The target is a helix-turn-helix transcriptional regulator from Pseudonocardiaceae, and the sequence used may be a single domain of it. The site spans several helices and adjoining loops, where hydrophobic side chains lie among charged ones. The binder was a 122-residue nanobody, numbered sequentially along its chain rather than by an antibody scheme. All structures and binding effects here were computed, and none has been tested experimentally.

Target: MSQENAPEPLWSPEDLASFLKLPEKTLTKWRSDGTGPRWLKIGKHVRYNPKEVRDWMELRAARQSPPNRG

Starting nanobody: QVQLQESGGGLVQPGGSLRLSCSASGSISSFISVGWYRQALGKQRELVANIYVGLGPNYIDSVKGRFTISRDNAKNMVYLQMNSLKPEDTAVYFCNARGPSIEDPLILDDYWGQGTQVTVSS

Here is the predicted structure of the unmutated complex.
């Protein structure tokens, strides 16, 4: 069994949607708009790196405006 | 609307301990992650620790071995046990929860508390 230093398996859009508890169409919109986590294409298949998904969520959290953005 | 409220901050000497608590107005089991962030004076907010559903806790390097994040889904509570505190840990600590928006379950939202001050005197 690989240690935690080994690369994590890539996620399909279905895996990511399950992880985020969001429908896949949200992920499709994010890919179209460029507003979601980084993704790559292997042939016709979209894949996500789980570390990059977590990094995207943390960057998003770190840069959020205060509630009074209005 | 989800509301988060932190408590447990205060003034402590170096080497001391504090336990931060965060209560949520809704079920935290419905979120994909809960966590603690901190913001020191004049700095950007940074992650301290978080828990993603289905994964173990995650910590930034500077707190590993000293801080422990946990959650109690039945009580809708998130905790941060902070041991061996150092002056560089001085900051406002914010509770965060992340998940599908209550208003639009097709989008992802973050929810934040007001923050609780932790001051470690040198």
């Amino acid at each position: 069994m690989s240690q935690e230093n080994a690369p994590e398996p890539l996620w399909s859009p279905e895996d990511l949607a399950s992880f985020l508890k969001l429908p896949e169409k949200t992920l499709t919109k994010w890919r179209s708009d460029g507003t979601g986590p980084r993704w790559l294409k292997i042939g016709k298949h979209v894949r996500y790196n789980p570390k990059e998904v977590r990094d995207w969520m943390e960057l998003r959290a770190a840069r959020q405006s205060p509630p009074n953005r209005g | 609307q989800v509301q988060l409220q932190e408590s447990g901050g205060g003034l402590v000497q170096p080497g001391g301990s504090l336990r931060l608590s965060c209560s949520a107005s809704g079920s935290i089991s419905s979120f994909i992650s809960v966590g603690w962030y901190r913001q020191a004076l004049g700095k950007q907010r940074e992650l301290v620790a978080n828990i993603y559903v289905g994964l173990g806790p995650n910590y930034i390097d500077s707190v590993k071995g000293r801080f422990t994040i946990s959650r109690d889904n039945a009580k809708n509570m998130v905790y941060l046990q902070m041991n061996s505190l150092k002056p560089e840990d001085t900051a406002v600590y914010f509770c965060n929860a992340r998940g599908p928006s209550i208003e639009d379950p097709l989008i992802l939202d973050d929810y934040w508390g007001q923050g609780t001050q932790v001051t470690v005197s040198s």

At the start, the nanobody's CDR1 lay against target L20 and K21, while CDR2 met F19, R54, M57 and E58. CDR3 reached from the target's K21–T26 stretch to R60 and Q64, and framework residues covered E58 and A61. Each round mutated the best design so far, called the reference. Mutated residues below always belong to the nanobody, and the partners they touch belong to the target.

## Round 1: CDR2 and CDR3

The first variant carried L55M/R98M/L106N/I107E. L55 had grazed F19 and R54, while R98 packed on M57 and formed a salt bridge with E58. L106 lay against P23 and K25 with a backbone hydrogen bond to T26, and I107 brushed L22.

Computed binding went up sharply, and the variant became the reference. M55 packed on R54, M98 kept the M57 contact without the salt bridge, and N106 retained P23 and the T26 bond. E107 remained peripheral. Elsewhere, nanobody I32 gained target M57 and nanobody Y37 traded its E58 bond for packing on A62. Closer packing around the target's R54–A62 helix may explain the gain, though no single mutation can be credited.

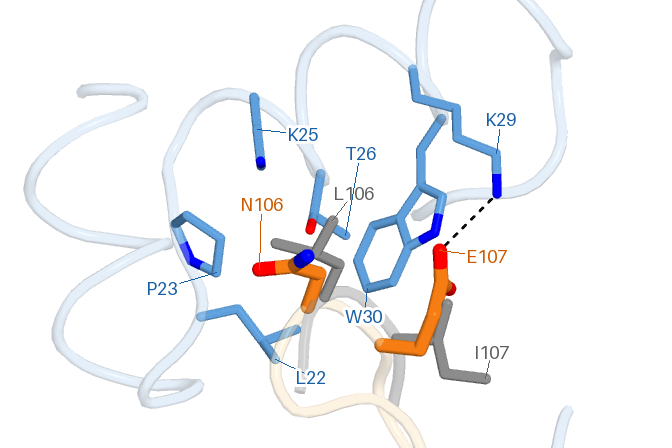
L106N/I107E near target P23, K25 and T26, with old side chains gray, new ones orange and target residues blue. These views use one predicted model apiece and draw its polar contacts as dashes; the text counts only contacts that most of the models share.

## Round 2: CDR3

In P105V/L108F/Y111L, the most engaged residue replaced was L108, which packed on W30, W56 and R60 and made a backbone hydrogen bond to R60. P105 only skimmed L22 and P23, and Y111 had no stable partner.

The predicted effect was strongly negative. The pose shifted, with F108 now against L20, L22 and M57, although its R60 bond survived. V105 bonded to T26 while nanobody N106 lost that bond. The larger ring may not have fitted where leucine sat.

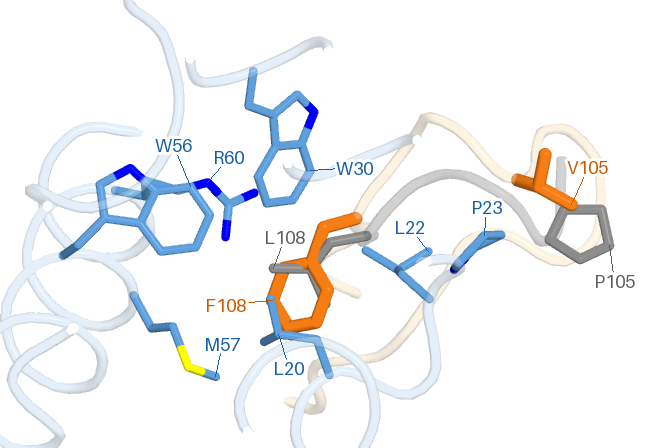
L108F/P105V beside target L22, P23, W30, W56 and R60.

## Round 3: CDR2 and late CDR3

N58K/L108W/D109Q/D110Y replaced L108 again, along with D110, which formed a salt bridge with R60. N58 had lightly touched target E58, and D109 had grazed R60 and R69.

This variant scored below the reference. K58 made salt bridges with target D55 and E58, but nanobody N50 lost its E58 hydrogen bond. W108 packed on L20, L22 and W30, leaving W56 and R60, and Y110 offered packing in place of charge pairing. The weakened hold on R60 plausibly outweighed the new salt bridges.

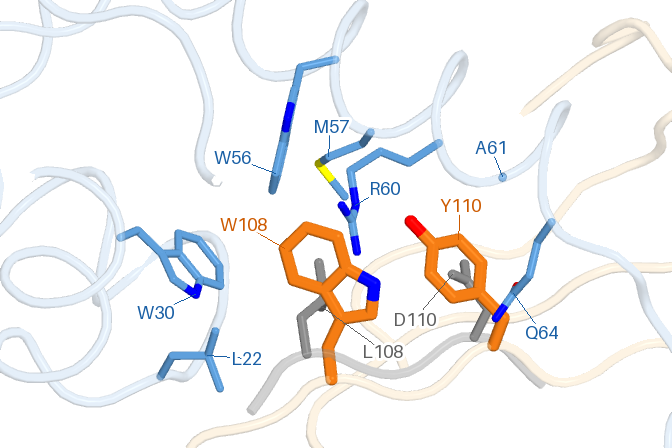
L108W/D110Y with target W30, W56, R60, A61 and Q64.

## Round 4: Positions 55, 105 and 109

Next came M55Y/P105W/D109Y. M55 had packed on R54, whereas P105 sat loosely by L22 and P23, and D109 by R60 and R69.

The combination was computed to be favorable and became the new reference. Y55 both packed against and hydrogen-bonded to E8 and R54, while W105 and Y109 made only glancing contact. The likeliest contributor was Y55, since tyrosine can lie along charged side chains and bond through its hydroxyl, but it was not tested alone.

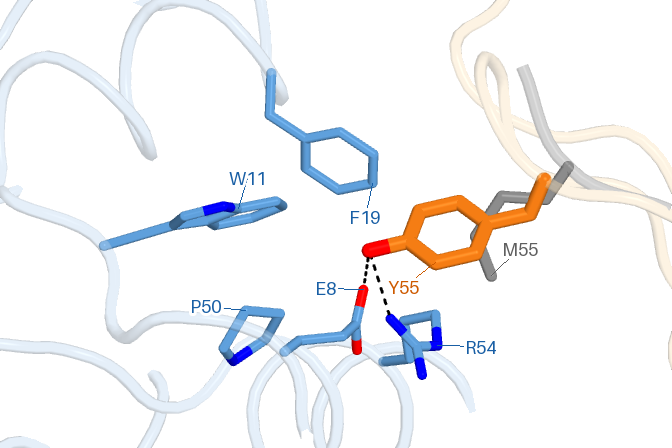
M55Y near target E8 and R54.

## Round 5: All three loops

S30K/Y52K/W105V/D110Q changed S30, which had a backbone hydrogen bond to K21, and the peripheral W105. Y52 had packed on F19, R54, M57 and E58, hydrogen-bonding to E58 and the R54 backbone. D110 now held A61 and Q64 as well as R60.

Computed binding fell steeply, and the model found no reliable pose. With no contacts to inspect, the loss of the Y52 ring and the D110 charge could only be suspected.

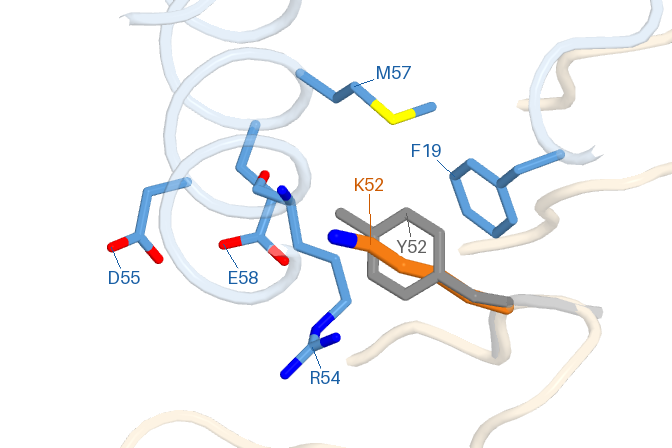
Y52K overlaid on the reference pose, with target F19, R54, M57 and E58.

## Round 6: Two tyrosines and an aspartate

Y52R/Y55D/D110H replaced the tyrosines that shared R54, and the aspartate paired with R60.

The result scored far below the reference and had no dependable binding mode. Arginine at 52 could in principle pair with E58, but it would also approach R54 and be a poor match for F19 and M57.

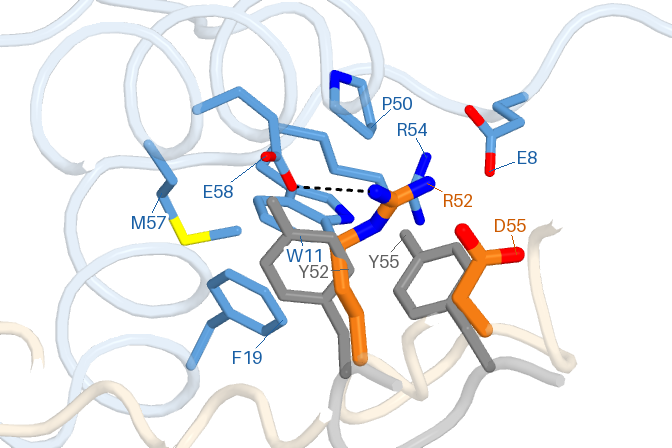
R52 and D55 from Y52R/Y55D, with target E8, F19, R54 and E58.

## Round 7: CDR1 and early CDR3

F31R/N96S/M98L/P100R altered light contacts, F31 with K21 and N96 with A61, and firmer ones, M98 with M57 and P100 with K21 and L22.

These mutations were computed to be highly unfavorable, leaving the complex poorly defined. Added arginines near target K21 may have been repelled, and removing proline may have loosened CDR3.

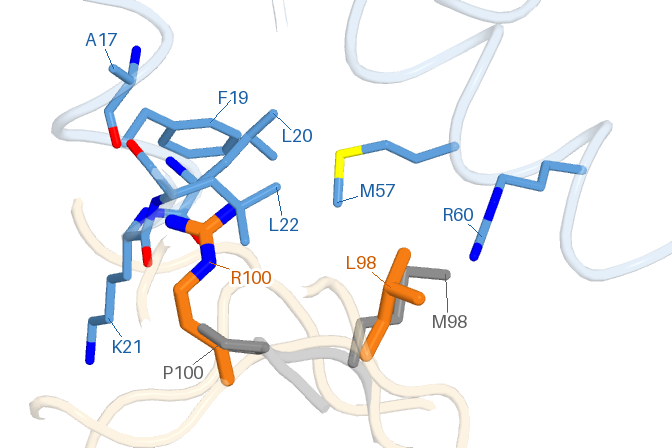
P100R/M98L superimposed on the reference pose, near target K21, L22 and M57.

## Round 8: Partners of E58 and R60

In N50Y/Y52V/L108I/D110F, the original N50 and Y52 both hydrogen-bonded to E58, while L108 and D110 both held R60.

The predicted effect was severely negative, with no convincing docked structure. Polar bonds were probably lost at both sites, so the result said little about the modest leucine-to-isoleucine swap.

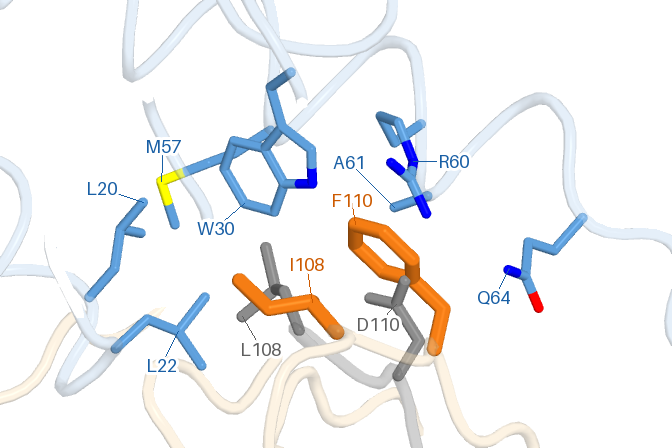
L108I/D110F beside target W30, R60, A61 and Q64.

## Round 9: Across the site

Y55E/P100V/N106Q/D110I replaced the partners of E8 and R54, K21 and L22, P23 and T26, and R60 and Q64, respectively.

Computed binding went down a long way. E55 formed a salt bridge with R54 but sat close to the like-charged E8. V100 kept only L22, Q106 had no lasting contact, and I110 packed without polar bonds. Nanobody L108 also lost its backbone bond to R60. These scattered losses probably added up.

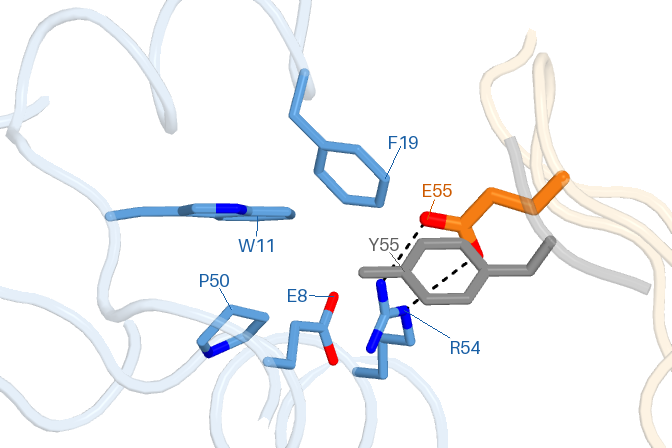
Y55E with target E8 and R54.

## Round 10: Position 55 and the CDR3 tip

Y55Q/W105E/N106D/E107S changed Y55, bonded to E8 and R54, and N106, on P23 and T26. W105 and E107 had only brushed the surface around L22.

The variant scored below the reference. Q55 merely grazed F19 and R54, neither E105 nor D106 found a stable partner, and nanobody I32 and P100 lost some packing. Polarity alone apparently did not reproduce the contacts of Y55 or N106.

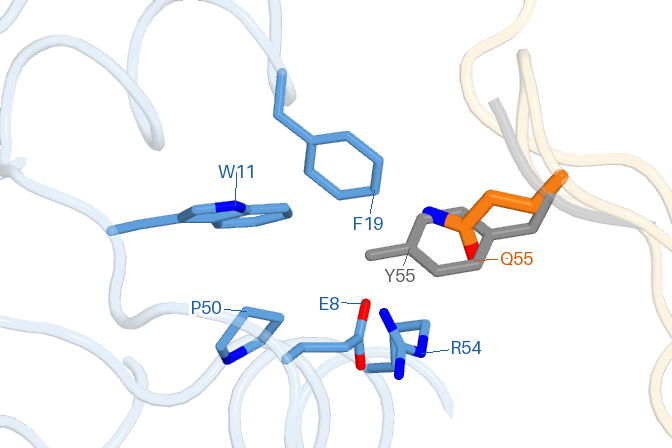
Y55Q near target E8, F19 and R54.

## Round 11: Positions 98, 106 and 110

M98Y/N106W/D110H placed rings where M98 had met M57, N106 had met P23 and T26, and D110 had paired with R60.

The outcome was computed to be very unfavorable, and the nanobody could not be placed with confidence. Crowding and a lost salt bridge were plausible but unconfirmed causes.

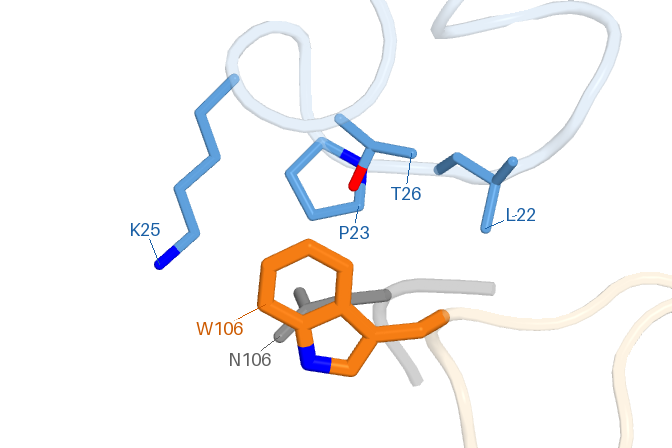
N106W beside target P23, K25 and T26.

## Round 12: CDR2 and position 106

Y55K/N58H/N106R replaced Y55 at E8 and R54, N58 at the edge of target E58, and N106 at P23 and T26.

Computed binding dropped heavily, and no trustworthy pose emerged. The new positive charges could have been repelled by target R54 and K25.

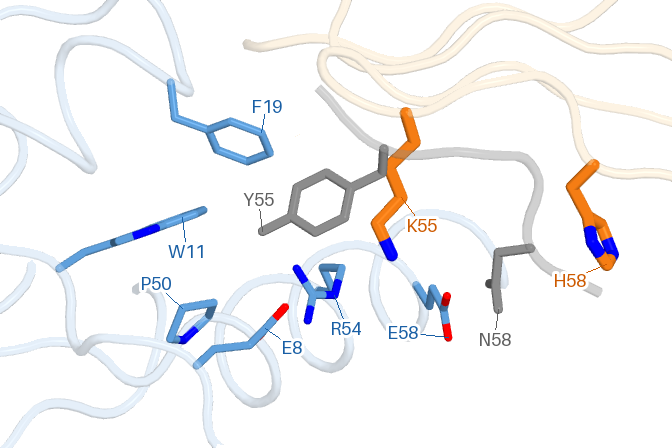
Y55K/N58H with target E8, R54 and E58.

## Round 13: Position 52 and CDR3

Y52A/P100V/N106L/L108H removed the ring on F19 and M57, the proline on K21 and L22, the asparagine at T26 and the leucine on W30 and W56.

It scored well below the reference, without a settled pose. Leucine at 106 had docked in the starting design, so lost packing at the other positions seemed the likelier cause.

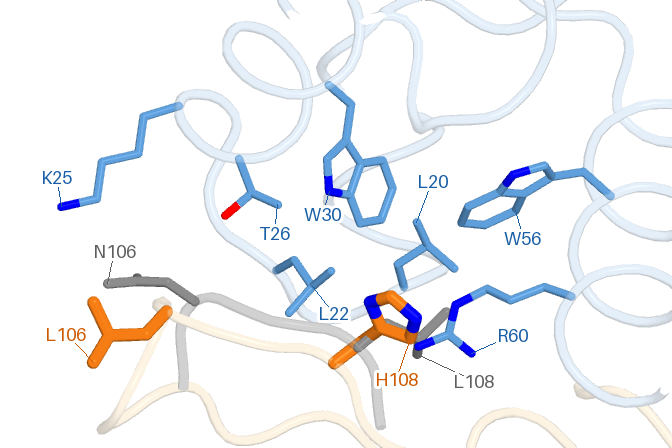
L108H/N106L laid onto the reference pose, near target T26, W30, W56 and R60.

## Round 14: Positions 55, 99 and 105

Y55L/G99D/W105E changed Y55, with its bonds to E8 and R54, and two largely unengaged residues: G99 had no steady partner, and W105 skimmed L22 and P23.

The predicted effect was roughly neutral, and the reference was kept. L55 only grazed R54, but D99 formed a salt bridge with K21, and E105 formed one with K25 plus a backbone bond to T26. Nanobody N106 rearranged, still bonding to T26 but packing on K29 instead of P23. The lysine pairings may have offset the loss of tyrosine.

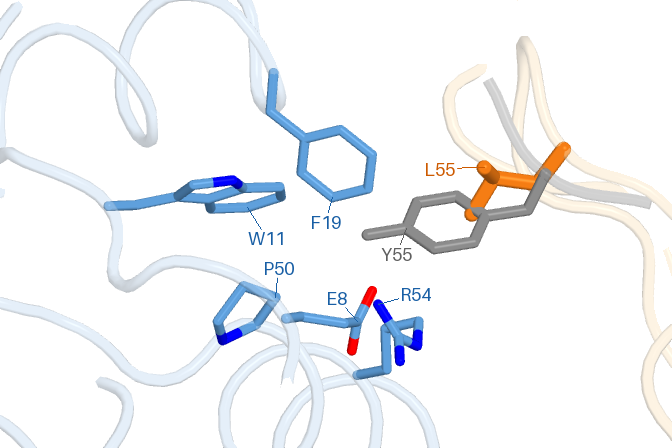
Y55L near target E8 and R54.

## Round 15: Aromatic exchanges

F31M/Y52F/Y55R/M98Y altered F31's light touch on K21, both hydrogen-bonding tyrosines at R54, and M98's packing on M57.

Computed binding went down markedly, and the pose was uncertain. Phenylalanine lacks the hydroxyl for bonding to E58, but arginine near R54 or extra bulk at 98 could equally have been responsible.

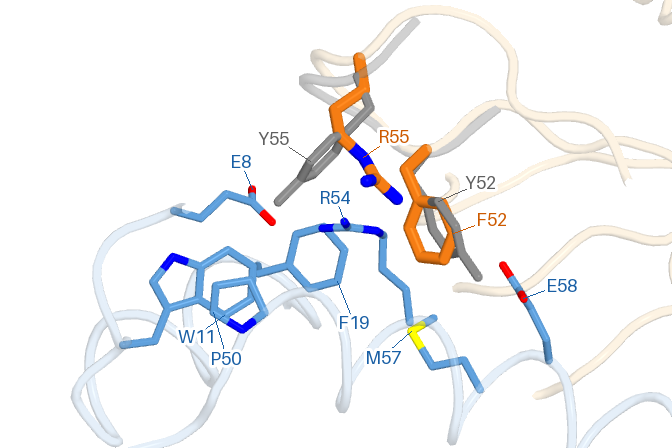
Y55R/Y52F overlaid on the reference pose, with target E8, F19, R54 and E58.

## Round 16: Positions 98, 106 and 107

M98I/N106Y/E107S replaced M98 on M57, N106 on P23 and T26, and E107, which lay loosely by L22 and W30.

The predicted effect was strongly negative, with no credible pose. S107 had appeared in a docked complex in round 10, which pointed tentatively to branching at 98 or bulk at 106.

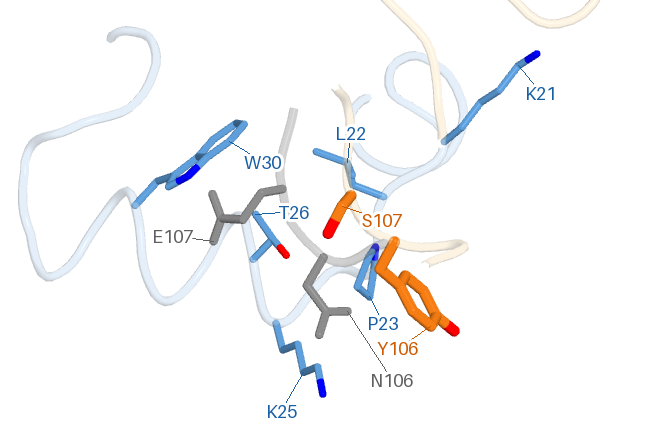
N106Y/E107S superimposed on the reference pose, near target L22, P23, T26 and W30.

## Round 17: CDR1 and CDR3

In S30T/N106S/L108R/D110N, the original S30 and N106 had backbone bonds to K21 and T26. L108 packed on W30, W56 and R60, and D110 paired with R60.

This design scored far below the reference, and its pose moved. T30 kept the K21 bond, but S106 and R108 lost steady contact and N110 only brushed A61. Charge at the hydrophobic 108 site, together with a neutralized 110, probably released CDR3.

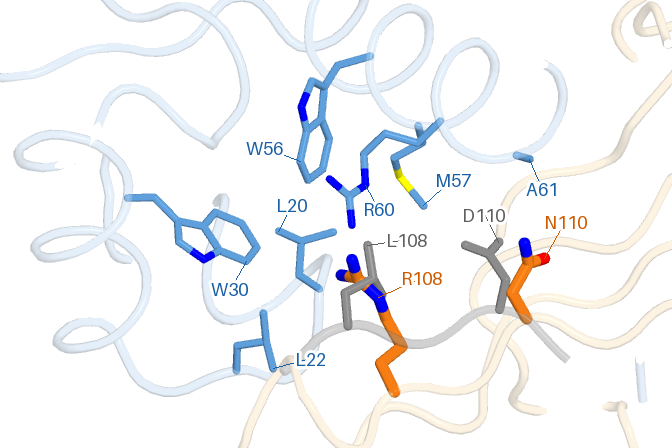
L108R/D110N with target W30, W56, R60 and A61.

## Round 18: Positions 30, 108 and 110

S30Q/L108W/D110W replaced the serine bonded to K21 and both CDR3 residues holding R60.

The set was computed to be strongly unfavorable. Q30 hardly reached K21. W108 packed on L20, L22, W30 and M57 but left W56 and R60, and W110 covered R60, A61 and Q64 without polar bonds. As in round 3, added aromatic surface seemed a poor substitute for the R60 interactions.

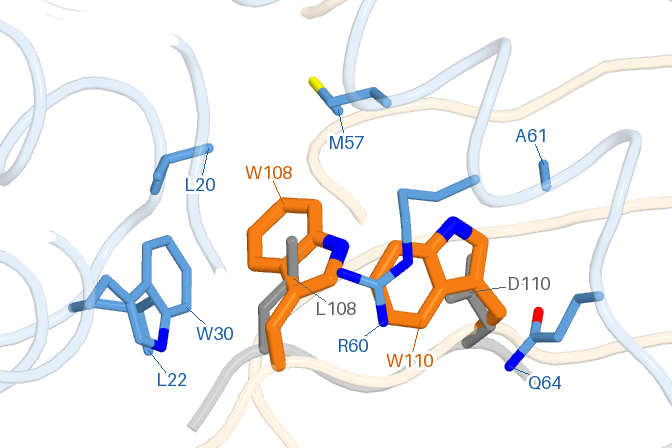
L108W/D110W beside target L22, W30, R60 and Q64.

## The resulting design

The round 4 variant was the best overall. It carried L55Y/R98M/P105W/L106N/I107E/D109Y relative to the start, scored far above it, and had a confidently predicted interface.

Final nanobody: QVQLQESGGGLVQPGGSLRLSCSASGSISSFISVGWYRQALGKQRELVANIYVGYGPNYIDSVKGRFTISRDNAKNMVYLQMNSLKPEDTAVYFCNAMGPSIEDWNELYDYWGQGTQVTVSS

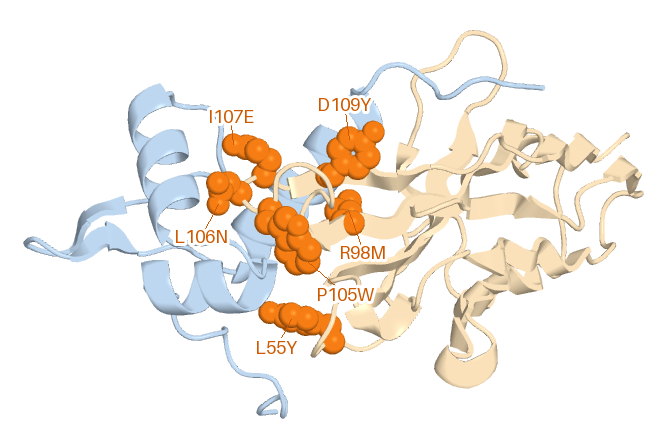
The whole final complex, with the target pale blue, the nanobody pale orange and side chains that differ from the start as orange spheres.

## What the predictions favor

Mutations always came in groups, so these preferences were inferred. Along the target's R54–E58 helix, the predictions favored nanobody Y52 for packing and hydrogen bonding, N50 for bonding to E58, and flexible M98 against M57. Tyrosine at 55 suited the opposite charges of target E8 and R54, although leucine held level when accompanied by new salt bridges.

In CDR3, they favored L108 against target W30 and W56, and a negative D110 paired with R60. Every variant replacing Y52, L108 or D110 scored below its reference. P100 suited target K21 and L22, and compact N106 suited P23 and T26. Nanobody S30 and I32 held the target's K21 edge, while framework Y37, R45, L47 and W112 covered E58 to Q64.

Positions 105 and 109 had little contact in the final design, and acidic residues at 99 and 105 remained an option for reaching target K21 and K25. The predictions argued against rings or charge at 108, bulky residues at 106, loss of the charge at 110, and positive side chains facing target K21, K25 or R54.